Mutating a small helical binder against a PAS domain from Bradyrhizobium sediminis

The target is a PAS domain-containing protein from Bradyrhizobium sediminis; PAS domains are widespread sensing and signalling modules. The binder is a 67-residue helical miniprotein. All structures and binding changes described here are a computer model's predictions; nothing was measured.

Target sequence: MDGFPVRYHDQFTSQGMRCVQQVSLLKLWERLRGSQELPQFSTLAAEDISRSVDKLSICEVVDTGSEPRFRIVKSGAQFERMYPERRVGQFLDETLSPAIRDQALEHYRRVVAIRQPSFSFTAVRKDDGPIIRYERLLLPFACDGSHVGRIVGVITLFSEENGFDASDVTSGQIIEL

Starting binder: MDLDEQIDRIKDQALESDEDPDVIGFAALRRAKDKNLLSSRERREMAVNYLFPTEAEADRALAEVDE

Modelled complex:
Amino acid sequence: MDGFPVRYHDQFTSQGMRCVQQVSLLKLWERLRGSQELPQFSTLAAEDISRSVDKLSICEVVDTGSEPRFRIVKSGAQFERMYPERRVGQFLDETLSPAIRDQALEHYRRVVAIRQPSFSFTAVRKDDGPIIRYERLLLPFACDGSHVGRIVGVITLFSEENGFDASDVTSGQIIEL
Amino acid sequence: MDLDEQIDRIKDQALESDEDPDVIGFAALRRAKDKNLLSSRERREMAVNYLFPTEAEADRALAEVDE
Repeated sequence: MDGFPVRYHDQFTSQGMRCVQQVSLLKLWERLRGSQELPQFSTLAAEDISRSVDKLSICEVVDTGSEPRFRIVKSGAQFERMYPERRVGQFLDETLSPAIRDQALEHYRRVVAIRQPSFSFTAVRKDDGPIIRYERLLLPFACDGSHVGRIVGVITLFSEENGFDASDVTSGQIIEL
Repeated sequence: MDLDEQIDRIKDQALESDEDPDVIGFAALRRAKDKNLLSSRERREMAVNYLFPTEAEADRALAEVDE
């Protein structure tokens, strides 16, 4: 990857990010960035992300004086199915299941710190139900300066089996594959 | 043929090309079928999980390739 740190934290290290739509959005991010450290969120066109809308989340990075919090400003249908009480305006730490919350928040915090795109992959399973692959690409953007002000999260969720319920994700546990 | 190998090939194409992702995805499904590289089940798995943004779009592409 020219100039991109792509980070894996799961067993798919040799293949990494595999979703074509995520690869294309990563390339878009690099084009929007150009020679700058971070692209400006205002340069991201609506049609650039409209095709990923179901799998997309946009968060505002809120400085609390300690660790940043992440306020949801856009949430795709896939997130609403997983988290039926999730609403725009809420913080991620209020909506994520306990099993996934720490992993997700650590990933968002890392992106704020490294100011580069970051990819994560994990697997979730409830009891002996379907194994759900959880791939997350995070793309940082500046809003009014040089700091990360927005993060576009592009998530692919799928199962080795046919379909899964929101409870399979929200009540599941991270597993080793 | 190995599903993982096909996914990696397509990922590499997406990284190296400015081609429309939908064009890449459809061509990958067409190639996998025409050359008997993947079963119908494997082509659907590839389309739904890796090539298209929604299941509806993946199913539409699969239907077109399978005609």

In the modelled complex, the binder's helix 1 lay along the target's Arg18, Val23 and Lys27. Binder Asp4 and Asp8 formed salt bridges with target Arg18, while binder Ala14 and Leu15 sat against target Val23. At the start of helix 2, binder Asp22 paired with target Arg51, as did Glu57 from helix 4. The end of helix 3 supplied Asn49 and Tyr50 against target Phe158, with Tyr50 also touching target Arg18. Pro53, in the next loop, covered target Gln21 and Arg51. Below, "the parent sequence" means the best design so far, and each candidate was compared with it.

1. The first candidate carried Ser17 to Trp, in the loop after helix 1. It performed on a par with the parent sequence in silico, so the parent stayed. Ser17 had made a backbone hydrogen bond to target Lys27; Trp17 made no lasting contact with the target. Binder Ala14 also lost target Val23, while binder Tyr50 gained target Cys19. A large aromatic ring probably earned nothing here because it found no surface to cover.

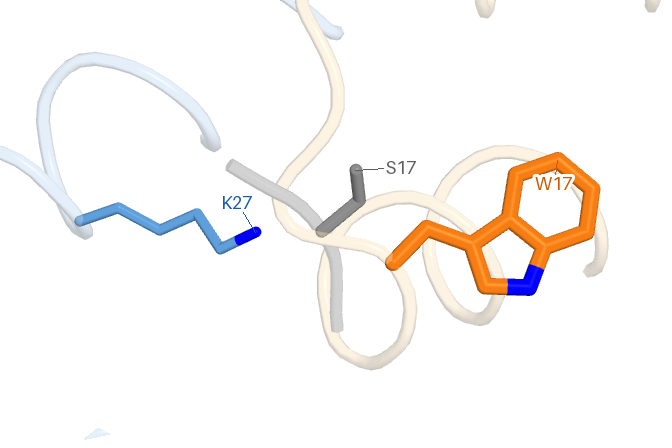
Close-up of Ser17 to Trp near target Lys27, with the old side chain in gray, the new one in orange and the target's residue in blue. Each close-up shows one of several predicted models, with close polar atoms joined by dashes; the text counts only contacts that most of the models share.

2. Next came two helix 3 mutations together, Asn49 to Arg and Leu51 to Phe. The pair underperformed the parent sequence in silico and was dropped. Asn49 had rested on target Phe158, and Leu51 had made a backbone hydrogen bond to target Gln21. The model could not place the new side chains reliably, so the contacts offer no explanation, and the two mutations cannot be judged separately.

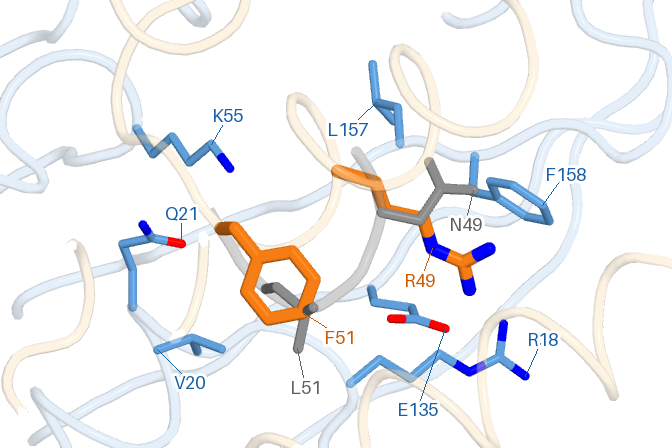
Close-up of Asn49 to Arg and Leu51 to Phe, with target Arg18, Val20, Gln21, Lys55, Glu135, Leu157 and Phe158.

3. This candidate changed two helix 1 positions, Lys11 to Ile and Leu15 to Phe. It outperformed the parent sequence in silico and became the new parent. Lys11 had lain on target Arg18, and Ile11 still did. Leu15 had touched target Val23; Phe15 reached both Val20 and Val23, though its backbone bond to target Lys27 disappeared. Binder Leu3 and Ile7 also gained target Phe158. A likely reason is that the pair added greasy surface and removed a positive charge beside target Arg18, but the shares of the two mutations are unknown.

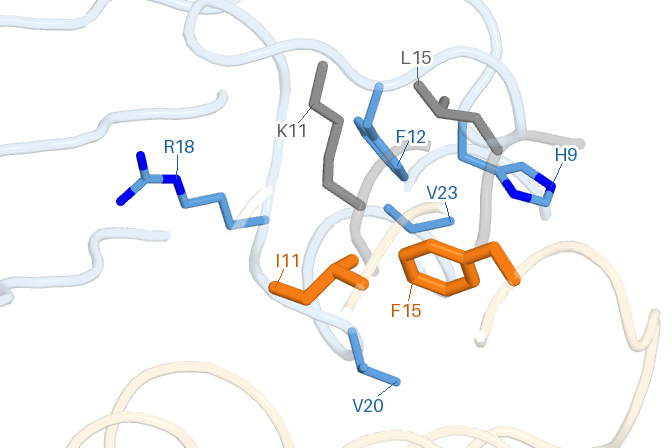
Close-up of Lys11 to Ile and Leu15 to Phe, with target His9, Phe12, Arg18, Val20 and Val23.

4. Arg9 to Ala in helix 1 was combined with Asp34 to Glu in helix 2. The predicted effect was positive, and both mutations were carried forward. Neither position touched the target before or after. The only contact change listed was a loss, a backbone hydrogen bond from binder Asp4 to target Arg18. The contacts therefore do not account for the gain.

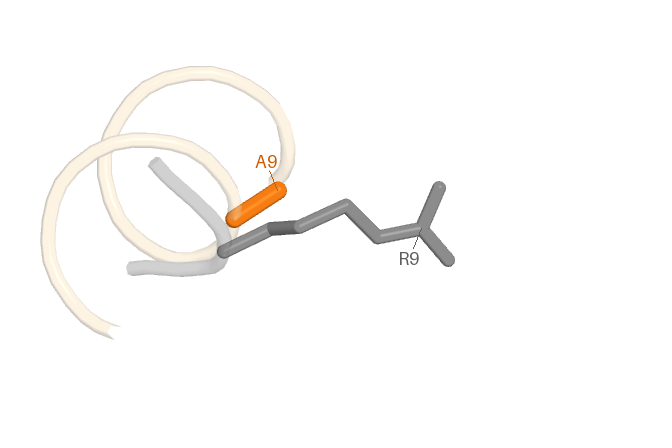
Close-up of Arg9 to Ala, where no target residue is close enough to be drawn.

5. Phe15 to Tyr, in helix 1, was tried with Arg41 to Lys, in helix 3. The predicted effect was negative, and the parent sequence was kept. Phe15 had covered target Arg18, Val20 and Val23. Tyr15 kept only Val23 of these, while hydrogen bonding to target Glu30 and, through its backbone, to Lys27. Arg41 had hydrogen bonded to target Asn162 and the backbone of Glu161; Lys41 only grazed Asn162. Lost greasy contact and a lost arginine anchor could each have contributed.

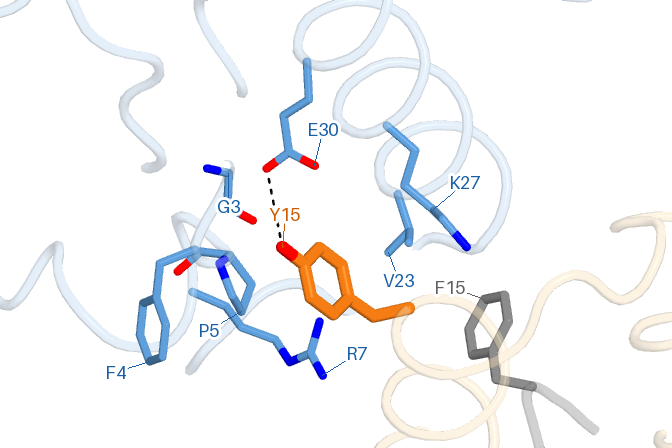
Close-up of Phe15 to Tyr, with target Gly3, Phe4, Pro5, Arg7, Val23, Lys27 and Glu30.

6. Here Tyr50 to His, at the end of helix 3, was joined by Pro53 to Asn in the following loop. This candidate fell far below the parent sequence in silico and was rejected. Tyr50 had been the busiest residue in the interface: its side chain hydrogen bonded to target Arg18 and Glu135 and lay against Cys19, Thr156 and Phe158, while its backbone bonded to Val20. Pro53 had covered target Gln21 and Arg51. The model gave no trustworthy placement for either replacement. Losing the large phenol ring is a plausible cause, but Asn53 may have contributed.

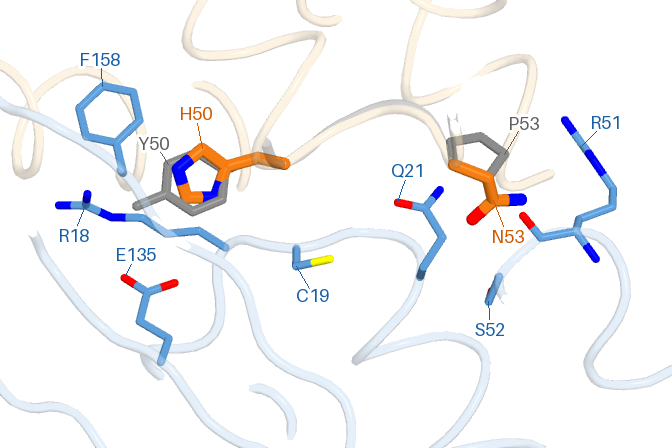
Close-up of Tyr50 to His and Pro53 to Asn, with target Arg18, Cys19, Gln21, Arg51, Ser52, Glu135 and Phe158.

7. Tyr50 was changed again, this time to Phe, alongside Val48 to Ala, also in helix 3. Once more the predicted loss was large, and the parent sequence stayed. Phe50 kept the ring contacts with target Arg18, Cys19, Thr156 and Phe158 and the backbone bond to Val20, but not the hydrogen bonds to Arg18 and Glu135. Ala48 gained a backbone bond to target Lys55. Elsewhere, binder Asp18 lost its salt bridge with target Lys27. The missing hydroxyl probably mattered, since Phe differs from Tyr only there, though Val48 changed too.

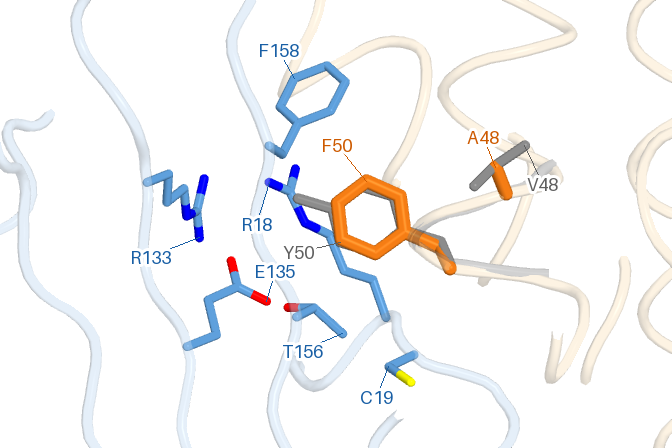
Close-up of Tyr50 to Phe and Val48 to Ala, with target Arg18, Cys19, Arg133, Glu135, Thr156 and Phe158.

8. Asp8 to Glu, in helix 1, was tested alone. It underperformed in silico, and Asp8 was retained. Asp8 had formed a salt bridge with target Arg18; Glu8 lost it and made only loose contact with target Gln15, Gly16 and Arg18. Binder Ile7 also came away from Arg18. The charge was unchanged, so the longer side chain presumably fitted this spot less well.

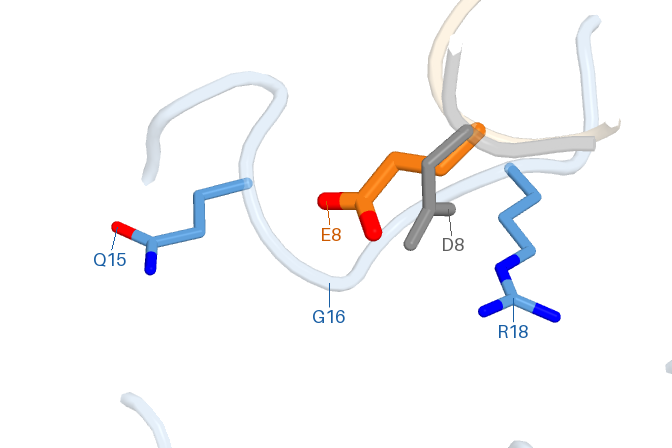
Close-up of Asp8 to Glu, with target Gln15, Gly16 and Arg18.

9. Ile7 to Val in helix 1 was paired with Leu51 to Met in helix 3. The candidate ranked below the parent sequence in silico and was not kept. The binder shifted in the model. Val7 kept target Arg18 but lost Phe158, and binder Leu3 lost Phe158 and Glu160. Met51 gave up the backbone bond to target Gln21 for slight contact with Val20 and Gln21. Binder Ile11 gained Ser14, Cys19 and Val20. The losses may have outweighed those gains, but neither mutation can be blamed alone.

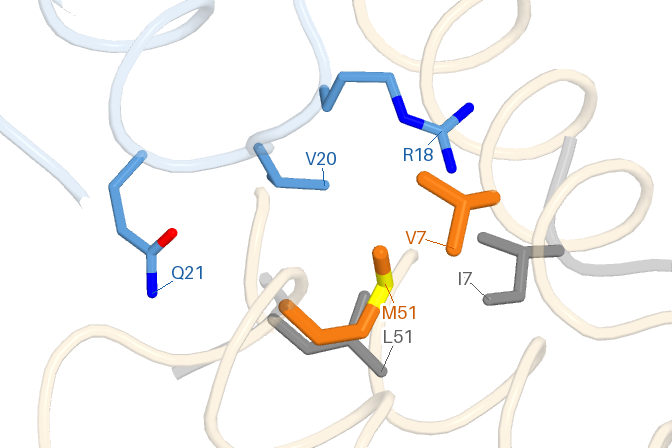
Close-up of Ile7 to Val and Leu51 to Met, with target Arg18, Val20 and Gln21.

10. Ser40 to Pro, at a helix 3 position away from the target, was tested alone. No real difference from the parent sequence was predicted, so Ser40 stayed. Neither residue touched the target, which fits the neutral result.

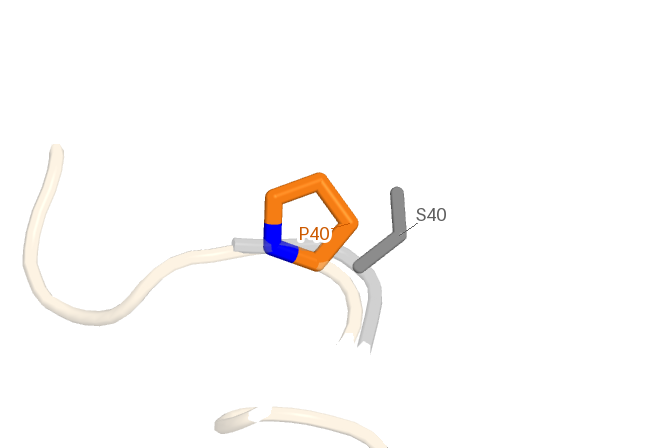
Close-up of Ser40 to Pro, where no target residue is close enough to be drawn.

11. Asp22 to Glu, in helix 2, came with Asn49 to Leu, in helix 3. In silico this underperformed the parent sequence by a wide margin and was discarded. Glu22 kept the salt bridge with target Arg51. Asn49 had made a backbone bond to target Lys55 and touched Leu157; Leu49 lay on Phe158 instead. Binder Leu3 and Ile7 both lost Phe158. Leu49 may have crowded them out, although the role of Glu22 is unresolved.

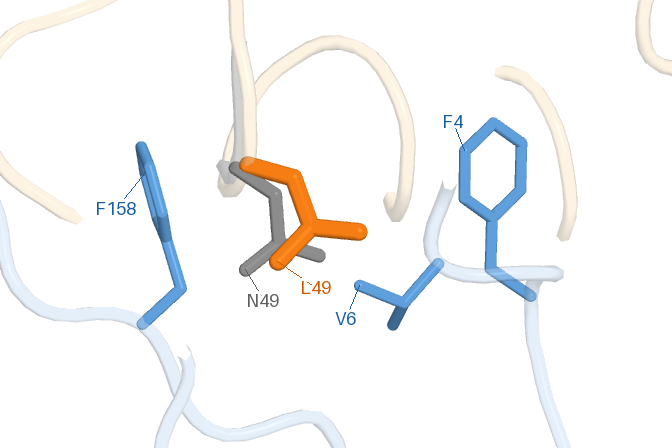
Close-up of Asn49 to Leu, with target Phe4, Val6 and Phe158.

12. Two leucines became tyrosines, Leu3 in helix 1 and Leu51 in helix 3. The predicted effect was negative, and neither mutation was kept. Leu3 had rested on target Phe158 and Glu160, whereas Tyr3 turned to Arg18. Tyr51 preserved the backbone bond to target Gln21. Meanwhile binder Ile7 lost Phe158 and Tyr50 lost its hydrogen bond to Arg18. The bulkier rings may have disturbed these neighbours.

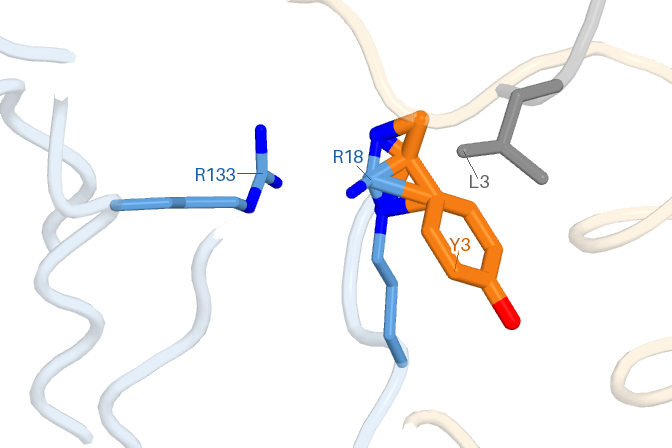
Close-up of Leu3 to Tyr, with target Arg18 and Arg133.

13. Asp22 to Gly, in helix 2, was combined with Glu57 to Asp, in helix 4. This candidate underperformed in silico, leaving the parent sequence in place. Both original acids had formed salt bridges with target Arg51, and both bridges vanished. Gly22 has no charge to offer, and Asp57 is shorter than Glu, which probably explains the loss between them.

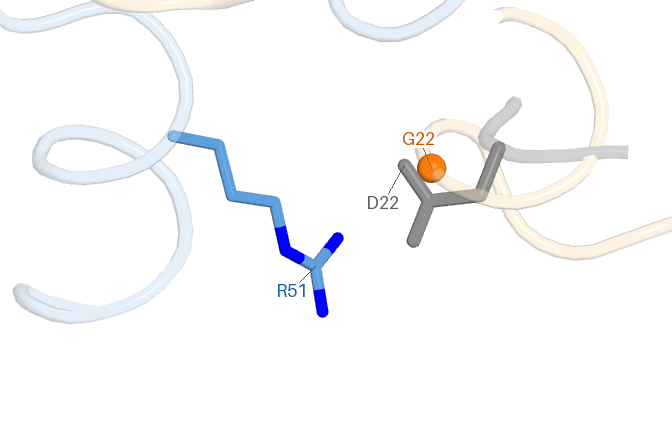
Close-up of Asp22 to Gly, with target Arg51.

14. Ile7 to Val returned, now beside Gln6 to Val, both in helix 1. This time the candidate outperformed the parent sequence in silico, and both mutations were carried forward. Position 6 touched nothing on the target before or after. As in the earlier Val7 candidate, target Phe158 was lost from position 7 and from binder Leu3, while Ile11 gained Cys19 and Val20, here with Val23 too. Closer burial of Ile11 may have helped, but similar gains accompanied a worse result before, so the contacts do not settle it.

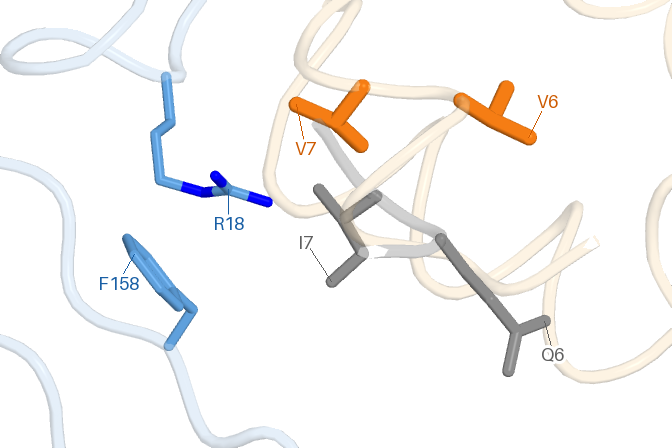
Close-up of Gln6 to Val and Ile7 to Val, with target Arg18 and Phe158.

15. Ile11 to Lys and Phe15 to Leu restored the starting residues at both helix 1 positions. The predicted effect was strongly negative, so Ile11 and Phe15 stayed. Ile11 had touched target Ser14, Arg18, Cys19, Val20 and Val23; Lys11 met only Met17 and Arg18. Phe15 had covered Phe12, Thr13, Val23 and Leu26; Leu15 kept just Val23. Lost greasy contact, plus a positive charge back beside Arg18, is the likely reason.

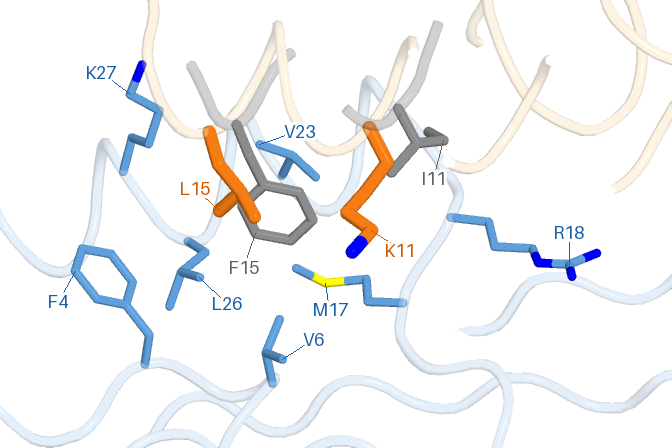
Close-up of Ile11 to Lys and Phe15 to Leu, with target Phe4, Val6, Met17, Arg18, Val23, Leu26 and Lys27.

16. Asp4 to Tyr, near the start of helix 1, was tested alone. It ranked below the parent sequence in silico, and Asp4 remained. Asp4 had formed a salt bridge with target Arg18 despite lying near the like-charged Glu160. Tyr4 moved onto Arg133 and Phe158. New aromatic contact apparently did not repay the lost charge pairing.

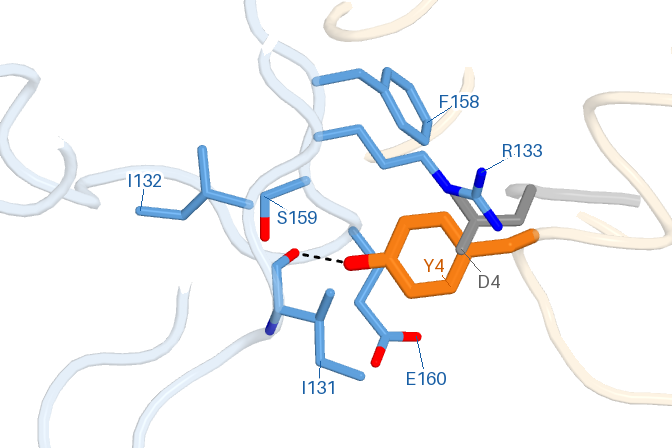
Close-up of Asp4 to Tyr, with target Ile131, Ile132, Arg133, Phe158, Ser159 and Glu160.

17. Pro53 to Ala, in the loop after helix 3, was also tested alone. It outperformed the parent sequence in silico and was adopted. Ala53 kept target Gln21 and Arg51 and added a backbone hydrogen bond to Lys55. Binder Asp22 gained a hydrogen bond to Gln21, though Glu57 lost its salt bridge with Arg51. Alanine is smaller and less rigid than proline, which may have let the loop settle closer.

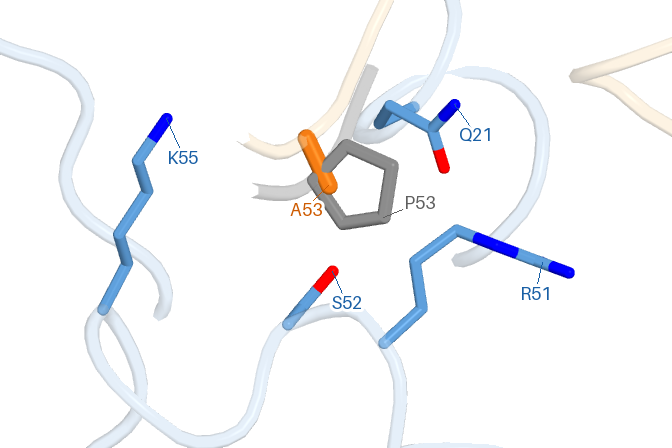
Close-up of Pro53 to Ala, with target Gln21, Arg51, Ser52 and Lys55.

That last candidate was the overall best, and it was predicted to bind far better than the starting design. It carries Gln6 to Val, Ile7 to Val, Arg9 to Ala, Lys11 to Ile, Leu15 to Phe, Asp34 to Glu and Pro53 to Ala.

Final binder: MDLDEVVDAIIDQAFESDEDPDVIGFAALRRAKEKNLLSSRERREMAVNYLFATEAEADRALAEVDE

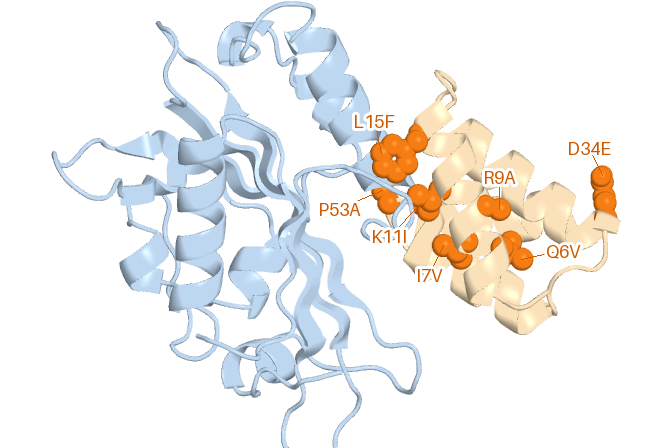
The whole final complex, with the target in pale blue, the binder in pale orange and the side chains that differ from the start as orange spheres.

What does this target want from a binder? The predictions favored a helix 1 that is acidic at one end and greasy further along. Asp4 and Asp8 should stay aspartate to pair with target Arg18: a tyrosine at 4 and a glutamate at 8 each lost ground alone. Positions 11 and 15 favored Ile and Phe over Lys and Leu, in one direction and then in reverse, but always as a pair. Tyr at 15 looked unhelpful, with Arg41 changed alongside it.

On helix 3, Tyr50 looked like the central anchor, wanting both its ring and its hydroxyl; His and Phe each came with a large predicted loss, though always with a partner mutation. Asn49 and Leu51 are best left alone for now, since every candidate that altered either one did worse, again never in isolation. An acid at 22 is sensible opposite target Arg51, and small Ala suited position 53. Val7 is acceptable beside Val6, but its own effect is unclear. What to avoid is a positive charge near target Arg18, a bulky ring where there is nothing to cover, as at position 17, and trading a salt bridge for loose contact.